Shaping a nanobody against YigZ

How does a small antibody domain grip a surface where oily and charged groups lie side by side? This site on the IMPACT family protein YigZ, from Bacteroidota, mixes prolines, tyrosines and aliphatic side chains with an aspartate and a lysine. A binder must cover the nonpolar parts without stranding the polar ones.

The target: MRSVISDTYLTIAAPAEGLYKDKGSRFLAFAYPIYSESDVKPIVEALKTKYYDARHHCYAWRLGIEASAGGVRFRANDDGEPAGTAGRPILGQLLSRELTNLLVVVVRYFGGIKLGVPGLIAAYKEATADALASAEVVERTENREMTVEFPYPAMNRVMKAVKDMEPRVLGQDFDLSCRMRLSVRLRDAAALAERIGDIEGVNVSLS

The starting nanobody: QVQLQESGGGLVQPGGSLRLSCAASGTEFLLVYMGWYRQAPGKERELVASIGIGGRTNYAESVEGRFTISRDNVKNTLYLQMNSLKPEDTAMYYCRDFLQNSWGQGTQVTVSS

In silico complex, binder last:
């Protein structure tokens, strides 16, 4: 009955680096795969620590696809550059390549000669493009996690559904009551949640 | 300043298993993004597997289902469990810290009957 949703996306297999130089200034680009917003801060802070003597650590990121919980999310940050001159050019490179689940940080060292706004926009774009050109682009499947809580009388029917639909079991705890954490590709999540949730006494929480 | 030391390589028969380790030393901060690469004689170095913050993994198509990357953040050690080894897996295997852009010296894996 329900149409199948697209749950694939393009990202990069591993971090990649790029470099752009103009008039003595250096723009070092670092592309990192991410899968949640909480991944951003540790990466940005680690790069700020390594490149502590740079004044600008500009970035942009994208997360998710239209079908994801929360939809497509993104941010662009100029980190002290004139508004719109760093983060947005970086983000534009992600958008034009249809890449998601990706953070790009560009570290700038000033070379003594001002580039102007058009020069900055071009530099952040080109440094990002250089990093992405060296990256291994891969197709991945978006997944959805769920927590299933149920009483022992429901055990056989819950386990039958798990056996039939073969989600990945991330964890289980069968103590005073039963809890399972499951992961399944996004296109199958609604069907799995409906099947398990139709069992009397079972609670399904999507994460 | 991060130093990486691989171990666990050796000679193994086809179908066998090996577990590679990569110990990180020289700093007290958490490893952010790590990977295993390999280089066979006469070929370019290639990414085998990577593991990022939050534990998300990626594998080369040639090793998916057979190799498993993992890490122990308490021991600052990266692992590569290699099962069902094939002669084409013969290579020097290198550990990499992506943030520091640091490489280990490599450990040889040879799969031959």
């Amino acid at each position: 009955m329900r149409s199948v949703i697209s749950d694939t996306y393009l990202t990069i297999a591993a971090p990649a680096e790029g470099l752009y130089k103009d008039k003595g200034s250096r723009f070092l680009a670092f592309a990192y795969p991410i899968y949640s917003e909480s991944d951003v801060k540790p990466i940005v802070e680690a790069l700020k620590t390594k490149y502590y003597d740079a004044r600008h650590h500009c970035y942009a990121w994208r997360l998710g696809i239209e079908a994801s919980a929360g939809g497509v999310r993104f941010r662009a940050n100029d980190d002290g550059e004139p508004a719109g001159t760093a983060g947005r050019p970086i983000l534009g490179q992600l958008l034009s390549r249809e890449l998601t689940n990706l953070l790009v940080v560009v570290v700038r060292y000033f070379g003594g000669i001002k580039l102007g706004v058009p020069g900055l926009i071009a530099a952040y774009k080109e440094a990002t493009a250089d990093a992405l050109a060296s990256a291994e682009v891969v197709e991945r499947t978006e997944n959805r996690e769920m927590t299933v809580e149920f009483p022992y009388p429901a055990m056989n029917r819950v386990m039958k559904a798990v056996k039939d639909m073969e989600p990945r079991v991330l964890g289980q705890d069968f103590d005073l009551s039963c809890r399972m954490r499951l992961s399944v590709r996004l296109r199958d999540a609604a069907a799995l949640a409906e099947r398990i949730g139709d069992i009397e006494g079972v609670n399904v929480s999507l994460s | 300043q991060v130093q990486l030391q691989e171990s666990g390589g050796g000679l193994v028969q086809p179908g066998g298993s090996l577990r590679l380790s990569c110990a990180a030393s020289g700093t007290e901060f958490l490893l952010v993004y790590m990977g295993w690469y390999r280089q066979a004689p006469g070929k370019e170095r290639e990414l085998v597997a990577s593991i990022g913050i939050g534990g998300r993994t990626n594998y080369a198509e040639s090793v998916e289902g057979r190799f498993t990357i993992s890490r122990d953040n308490v021991k600052n050690t990266l692992y590569l469990q290699m099962n069902s080894l094939k002669p084409e897996d013969t290579a020097m295997y290198y550990c990499r810290d992506f943030l520091q852009n640091s490489w280990g010296q490599g450990t040889q894996v040879t799969v031959s009957s």

All structures and binding outcomes here come from computed models of the complex, not from measurement. Numbering runs sequentially along each chain, not by an antibody scheme, and residues are the binder's unless marked as the target's. Each round mutates the working design, the best so far.

Round 1. I53 in CDR2 rests against target D39, P42 and I43. L99 in CDR3 touches target A46 and L47, with backbone hydrogen bonds to target Y32 and K50. Is I53->T + L99->G neutral for predicted binding?

Result: No, it is very detrimental, and the model cannot place the binder reliably. Both mutations remove nonpolar bulk that probably covers the target's helix.

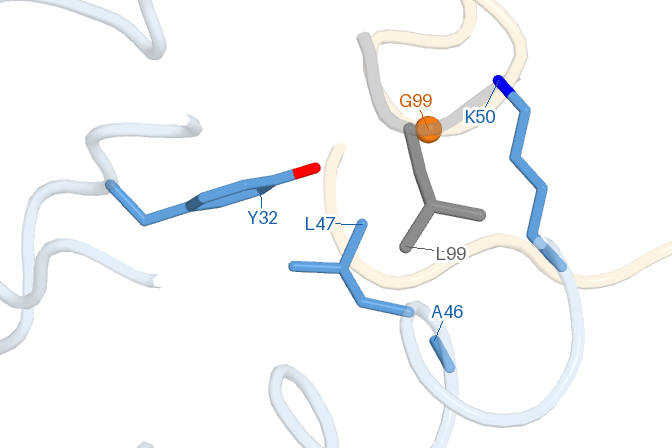
L99->G beside target Y32, A46, L47 and K50, with the old side chain gray, the new orange and the target's residues blue. Throughout, dashed lines are the polar contacts of just the one model drawn; the text counts only contacts that most of the models share.

Round 2. Y33 in CDR1 lies against target P15, Y32 and P33, while S50 in CDR2 grazes target A13 and A14. What does Y33->S + S50->G do to the modelled strength of the complex?

Result: It weakens it greatly, leaving no dependable arrangement. Serine is probably too short to replace a ring lying against prolines.

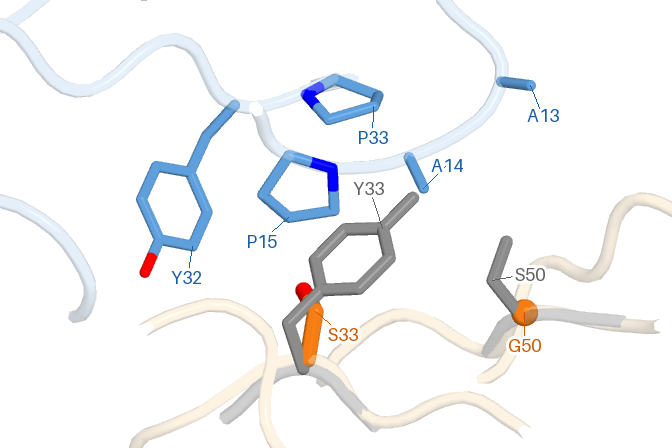
Y33->S + S50->G near target A13, A14, P15, Y32 and P33.

Round 3. Y33 has those same neighbours, and Q100 in CDR3 brushes target K50. Can Y33->V + Q100->Y be expected to help engage the target?

Result: No, it is predicted to be highly detrimental, with no convincing fit. Valine may lack the ring's reach, though the new tyrosine could also interfere.

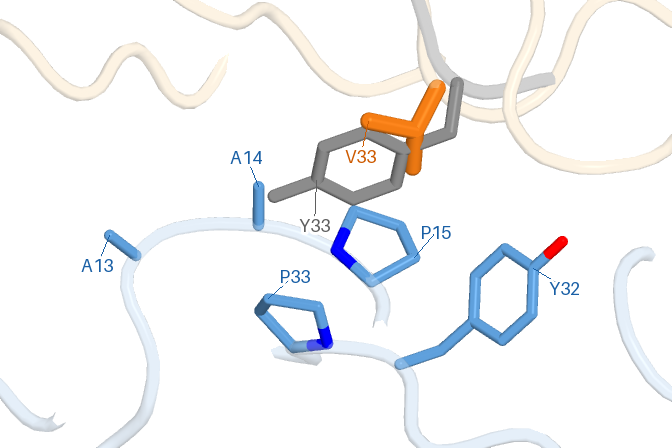
Y33->V near target P15, Y32 and P33.

Round 4. Unlike Y33 on its proline patch, T57 in CDR2 has no lasting target contact. Does Y33->F + T57->D sacrifice predicted binding strength?

Result: Yes, a great deal. F33 keeps the ring's contacts and adds target I43. L99 now leans on target Y32 but loses its hydrogen bond there and its contact with target A46. These modest shifts hardly explain so large a loss.

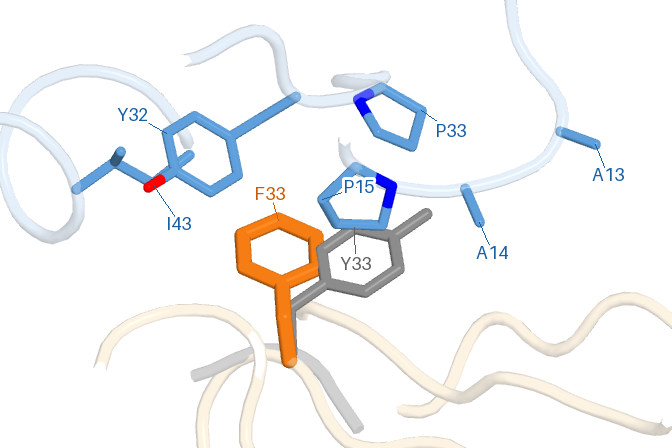
Y33->F near target P15, Y32, P33 and I43.

Round 5. I53 meets the helix at target D39, P42 and I43, while T57 stays clear. After I53->F + T57->E, is the nanobody predicted to bind more or less avidly?

Result: Far less avidly, it seems, and its placement is uncertain. The ring may crowd the helix, or the added charge may be unwelcome.

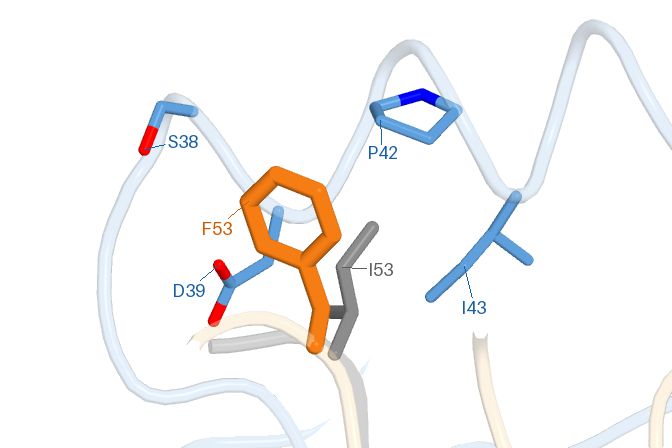
I53->F near target D39, P42 and I43.

Round 6. In CDR2, G52 has no steady partner and R56 lies against target Y35. For predicted binding, is G52->Y + R56->D an upgrade or a downgrade?

Result: An upgrade, and it becomes the working design. Y52 hydrogen-bonds to the backbone of target P33 and nestles among target I34, Y35, D39 and I43. D56 touches target Y35 and hydrogen-bonds to target S36, although it sits against the like charge of target D39.

The binder shifts, bringing V32 onto target P42, framework L47 onto target A14 and N58 onto target Y35. I53 leaves target D39, F98 leaves target A14, and L99 loses its hydrogen bond to target Y32. Tyrosine plausibly fills space that glycine left empty, but neither mutation is tested alone.

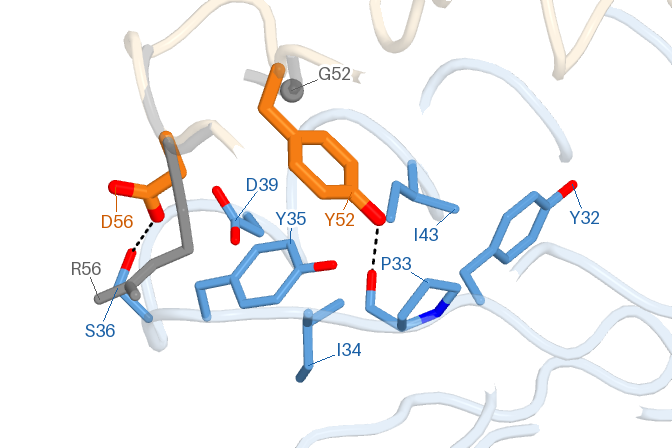
G52->Y + R56->D among target P33, I34, Y35, S36, D39 and I43.

Round 7. Y33 now touches target P15 and Y32. L99 touches target Y32, I43 and L47, with a backbone hydrogen bond to target K50. Is Y33->H + L99->N a neutral change for computed binding?

Result: No, it is severely detrimental, and no reliable complex emerges. Both replacements are more polar, which probably suits these oily surfaces poorly.

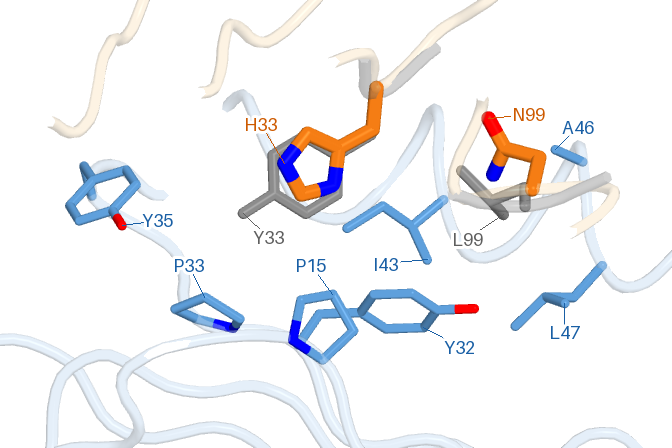
Y33->H + L99->N near target P15, Y32, I43 and L47.

Round 8. Y33 and the CDR3 residue F98 both press on target P15. What does Y33->N + F98->W do to the complex's predicted strength?

Result: It weakens it sharply, with no trustworthy docking. Asparagine may cover too little of the proline, and tryptophan may need too much room.

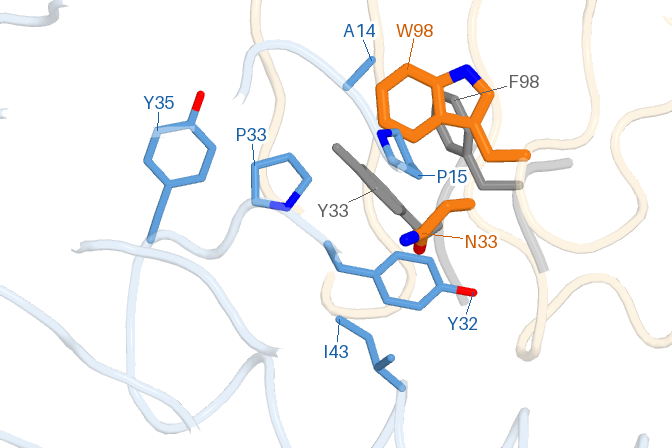
Y33->N + F98->W around target P15, Y32 and P33.

Round 9. Y52 hydrogen-bonds to the target's P33 backbone, whereas Y59 in CDR2 makes no persistent contact. Can Y52->F + Y59->V be regarded as beneficial for modelled engagement?

Result: No, it is very detrimental, and the binding mode is unresolved. Phenylalanine lacks the hydroxyl for that bond, a likely cost, though Y59 might also support the binder's own loop.

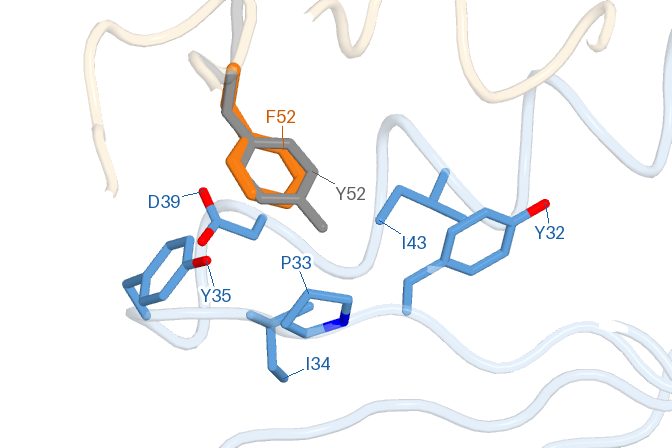
Y52->F near target P33, I34, Y35, D39 and I43.

Round 10. Y59 has no regular target partner, and F98 touches target P15. Does Y59->D + F98->R sacrifice expected binding strength?

Result: Yes, heavily, and the binder finds no clear seat. Charged arginine may be a poor substitute for a phenyl ring against proline, and D59 may contribute.

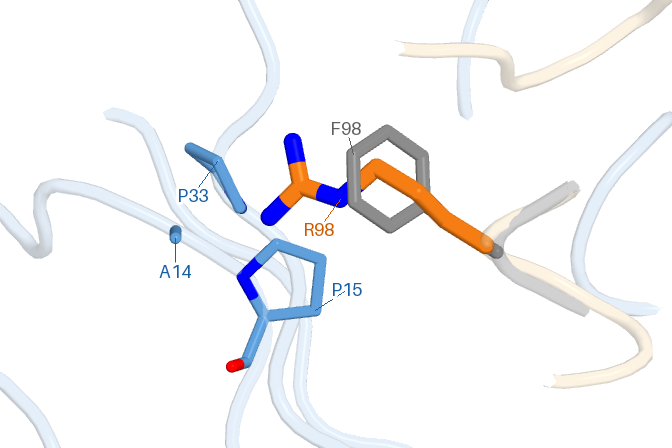
F98->R near target A14, P15 and P33.

Round 11. Y52 spans the target's P33 to Y35 loop and neighbouring helix, while Y59 stands apart. After Y52->E + Y59->G, should we expect the nanobody to bind more or less avidly?

Result: Much less avidly, the model suggests, with no settled position. Glutamate removes the ring and would bring negative charge near target D39, while glycine may loosen CDR2.

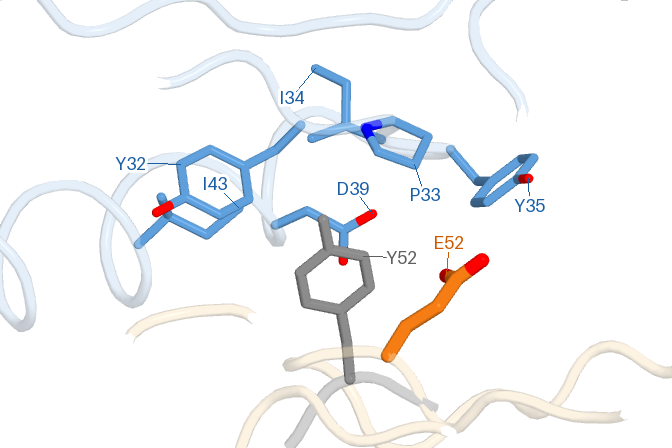
Y52->E near target P33, Y35, D39 and I43.

Round 12. In CDR2, G54 lacks a stable contact and N58 rests on target Y35. Is G54->S + N58->G a predicted upgrade or downgrade for binding?

Result: An upgrade, and both mutations join the working design. S54 hydrogen-bonds to target D39, G58 only skims target Y35, and L99 slips off target Y32. A small donor for the carboxylate plausibly outweighs the lost packing, though G58 may help the loop adjust.

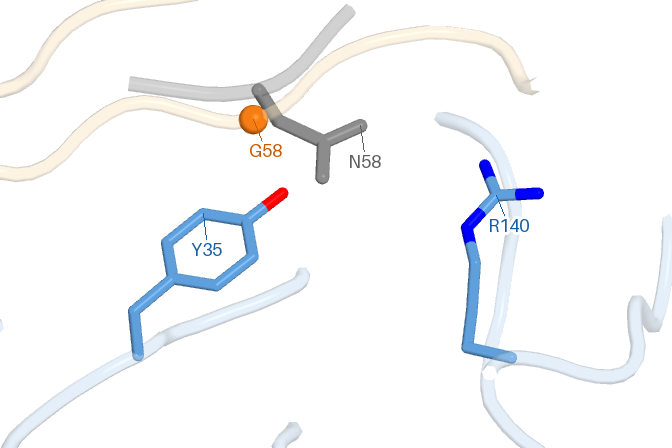
N58->G near target Y35 and R140.

Round 13. S54 bonds to target D39, and T57 now grazes target Y35. Is S54->V + T57->M neutral as far as predicted binding goes?

Result: No, it is strongly detrimental, leaving the complex ill defined. Valine's side chain cannot donate the hydrogen bond and may crowd the aspartate; methionine's share is unknown.

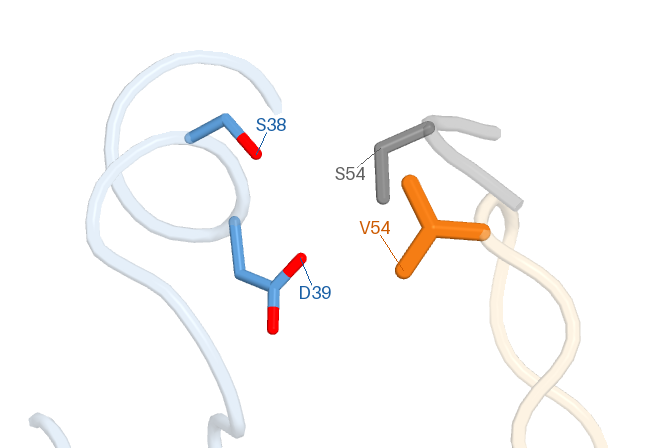
S54->V near target S38 and D39.

Round 14. Y33 covers target P15 and Y32, and S54 pairs with target D39. What does Y33->W + S54->Y do to the computed strength of the complex?

Result: It weakens it drastically, and no credible fit appears. Both side chains grow, so crowding is a reasonable guess.

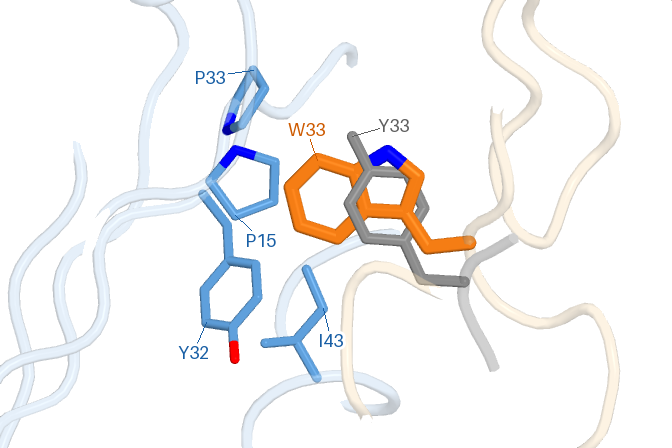
Y33->W near target P15, Y32, P33 and I43.

Round 15. D56 touches target Y35 and D39 and hydrogen-bonds to target S36, while F98 meets target P15. Can D56->F + F98->L be counted as beneficial for predicted engagement?

Result: No, it is detrimental. F56 touches target Y35 and S36 without the hydrogen bond, and L98 retains target P15. L99 trades target A46 for target Y32 and I43, V32 loses target I43, and I53 loses target P42. The missing bond and rearranged helix contacts may explain the decline.

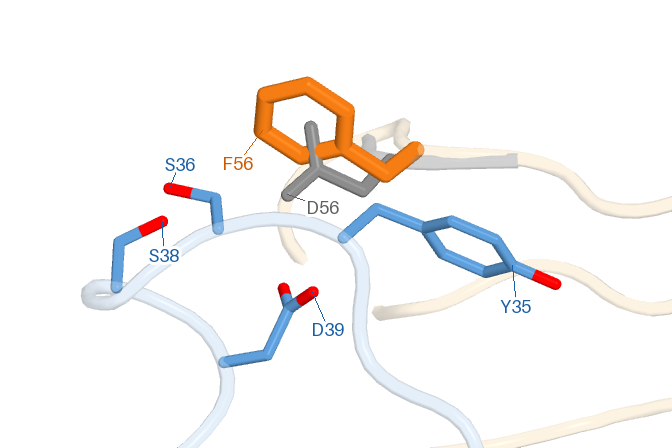
D56->F near target Y35, S36 and D39.

Round 16. Y33 lies on target P15 and Y32, and D56 bonds to target S36 beside target D39. Does Y33->M + D56->H sacrifice modelled binding strength?

Result: Yes, greatly. Yet M33 keeps both neighbours, and H56 touches target Y35 and D39, hydrogen-bonding to the latter instead of target S36. The contacts offer no clear reason for so steep a fall.

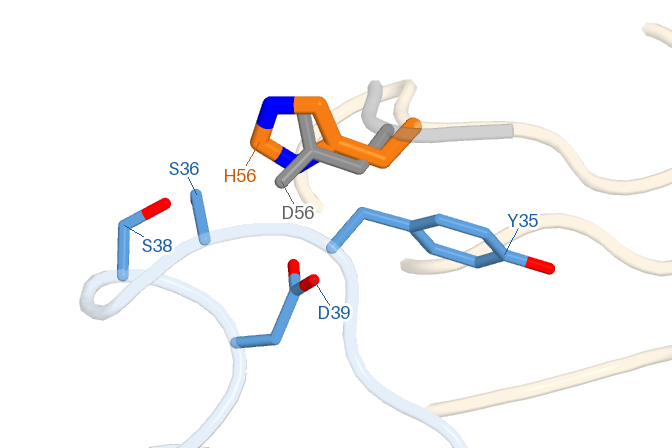
D56->H near target Y35, S36 and D39.

Round 17. V32 in CDR1 sits against target P42 and I43, and D56 against target Y35, S36 and D39. After V32->I + D56->R, does the modelled nanobody bind more or less avidly?

Result: Far less avidly, it seems, with no dependable placement. Restoring arginine might be expected to attract target D39, but it may no longer fit the shifted interface, or isoleucine may crowd the helix.

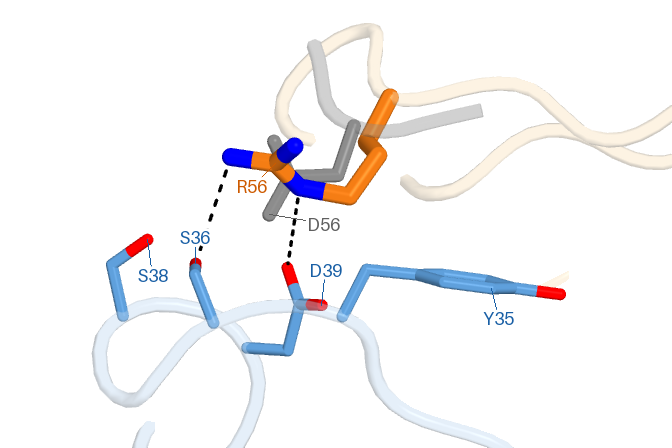
D56->R near target Y35, S36 and D39.

The best design overall carries G52->Y + G54->S + R56->D + N58->G. It is predicted to bind far better than the start, through a confidently modelled interface.

Its sequence: QVQLQESGGGLVQPGGSLRLSCAASGTEFLLVYMGWYRQAPGKERELVASIYISGDTGYAESVEGRFTISRDNVKNTLYLQMNSLKPEDTAMYYCRDFLQNSWGQGTQVTVSS

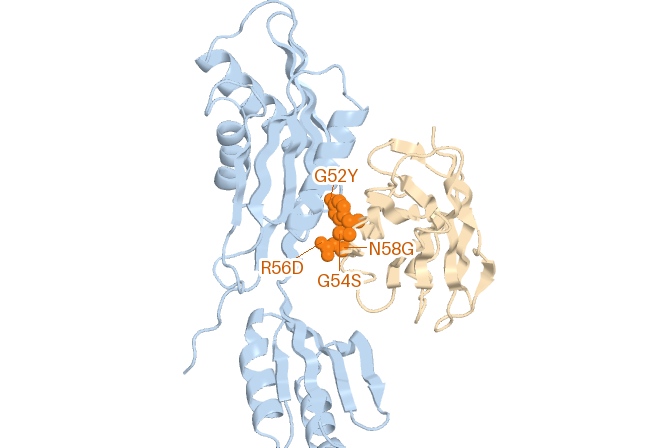
The final complex, with the target pale blue, the binder pale orange and side chains that differ from the start as orange spheres.

So what does this target want? Mutations always come in pairs here, so preferences at single positions are inferences. In CDR2, the predictions favor tyrosine at 52, packing between loop and helix while bonding to the target's P33 backbone. They favor short hydrogen-bonding side chains nearby, S54 for target D39 and D56 for target S36, with glycine accepted at 58.

Around these, they favor nonpolar cover: Y33 and F98 on target P15, V32 and I53 on target P42, and L99 on target A46 and L47, with its backbone bond to target K50. The framework adds binder L47 against target A14 and a salt bridge from E64 to target R168.

The predictions discourage replacing Y33, even with another aromatic, removing the hydroxyl at 52, enlarging 54, or making 99 tiny or polar. They also caution against choosing by charge alone, since every variant that removes the like charge at 56 fares worse.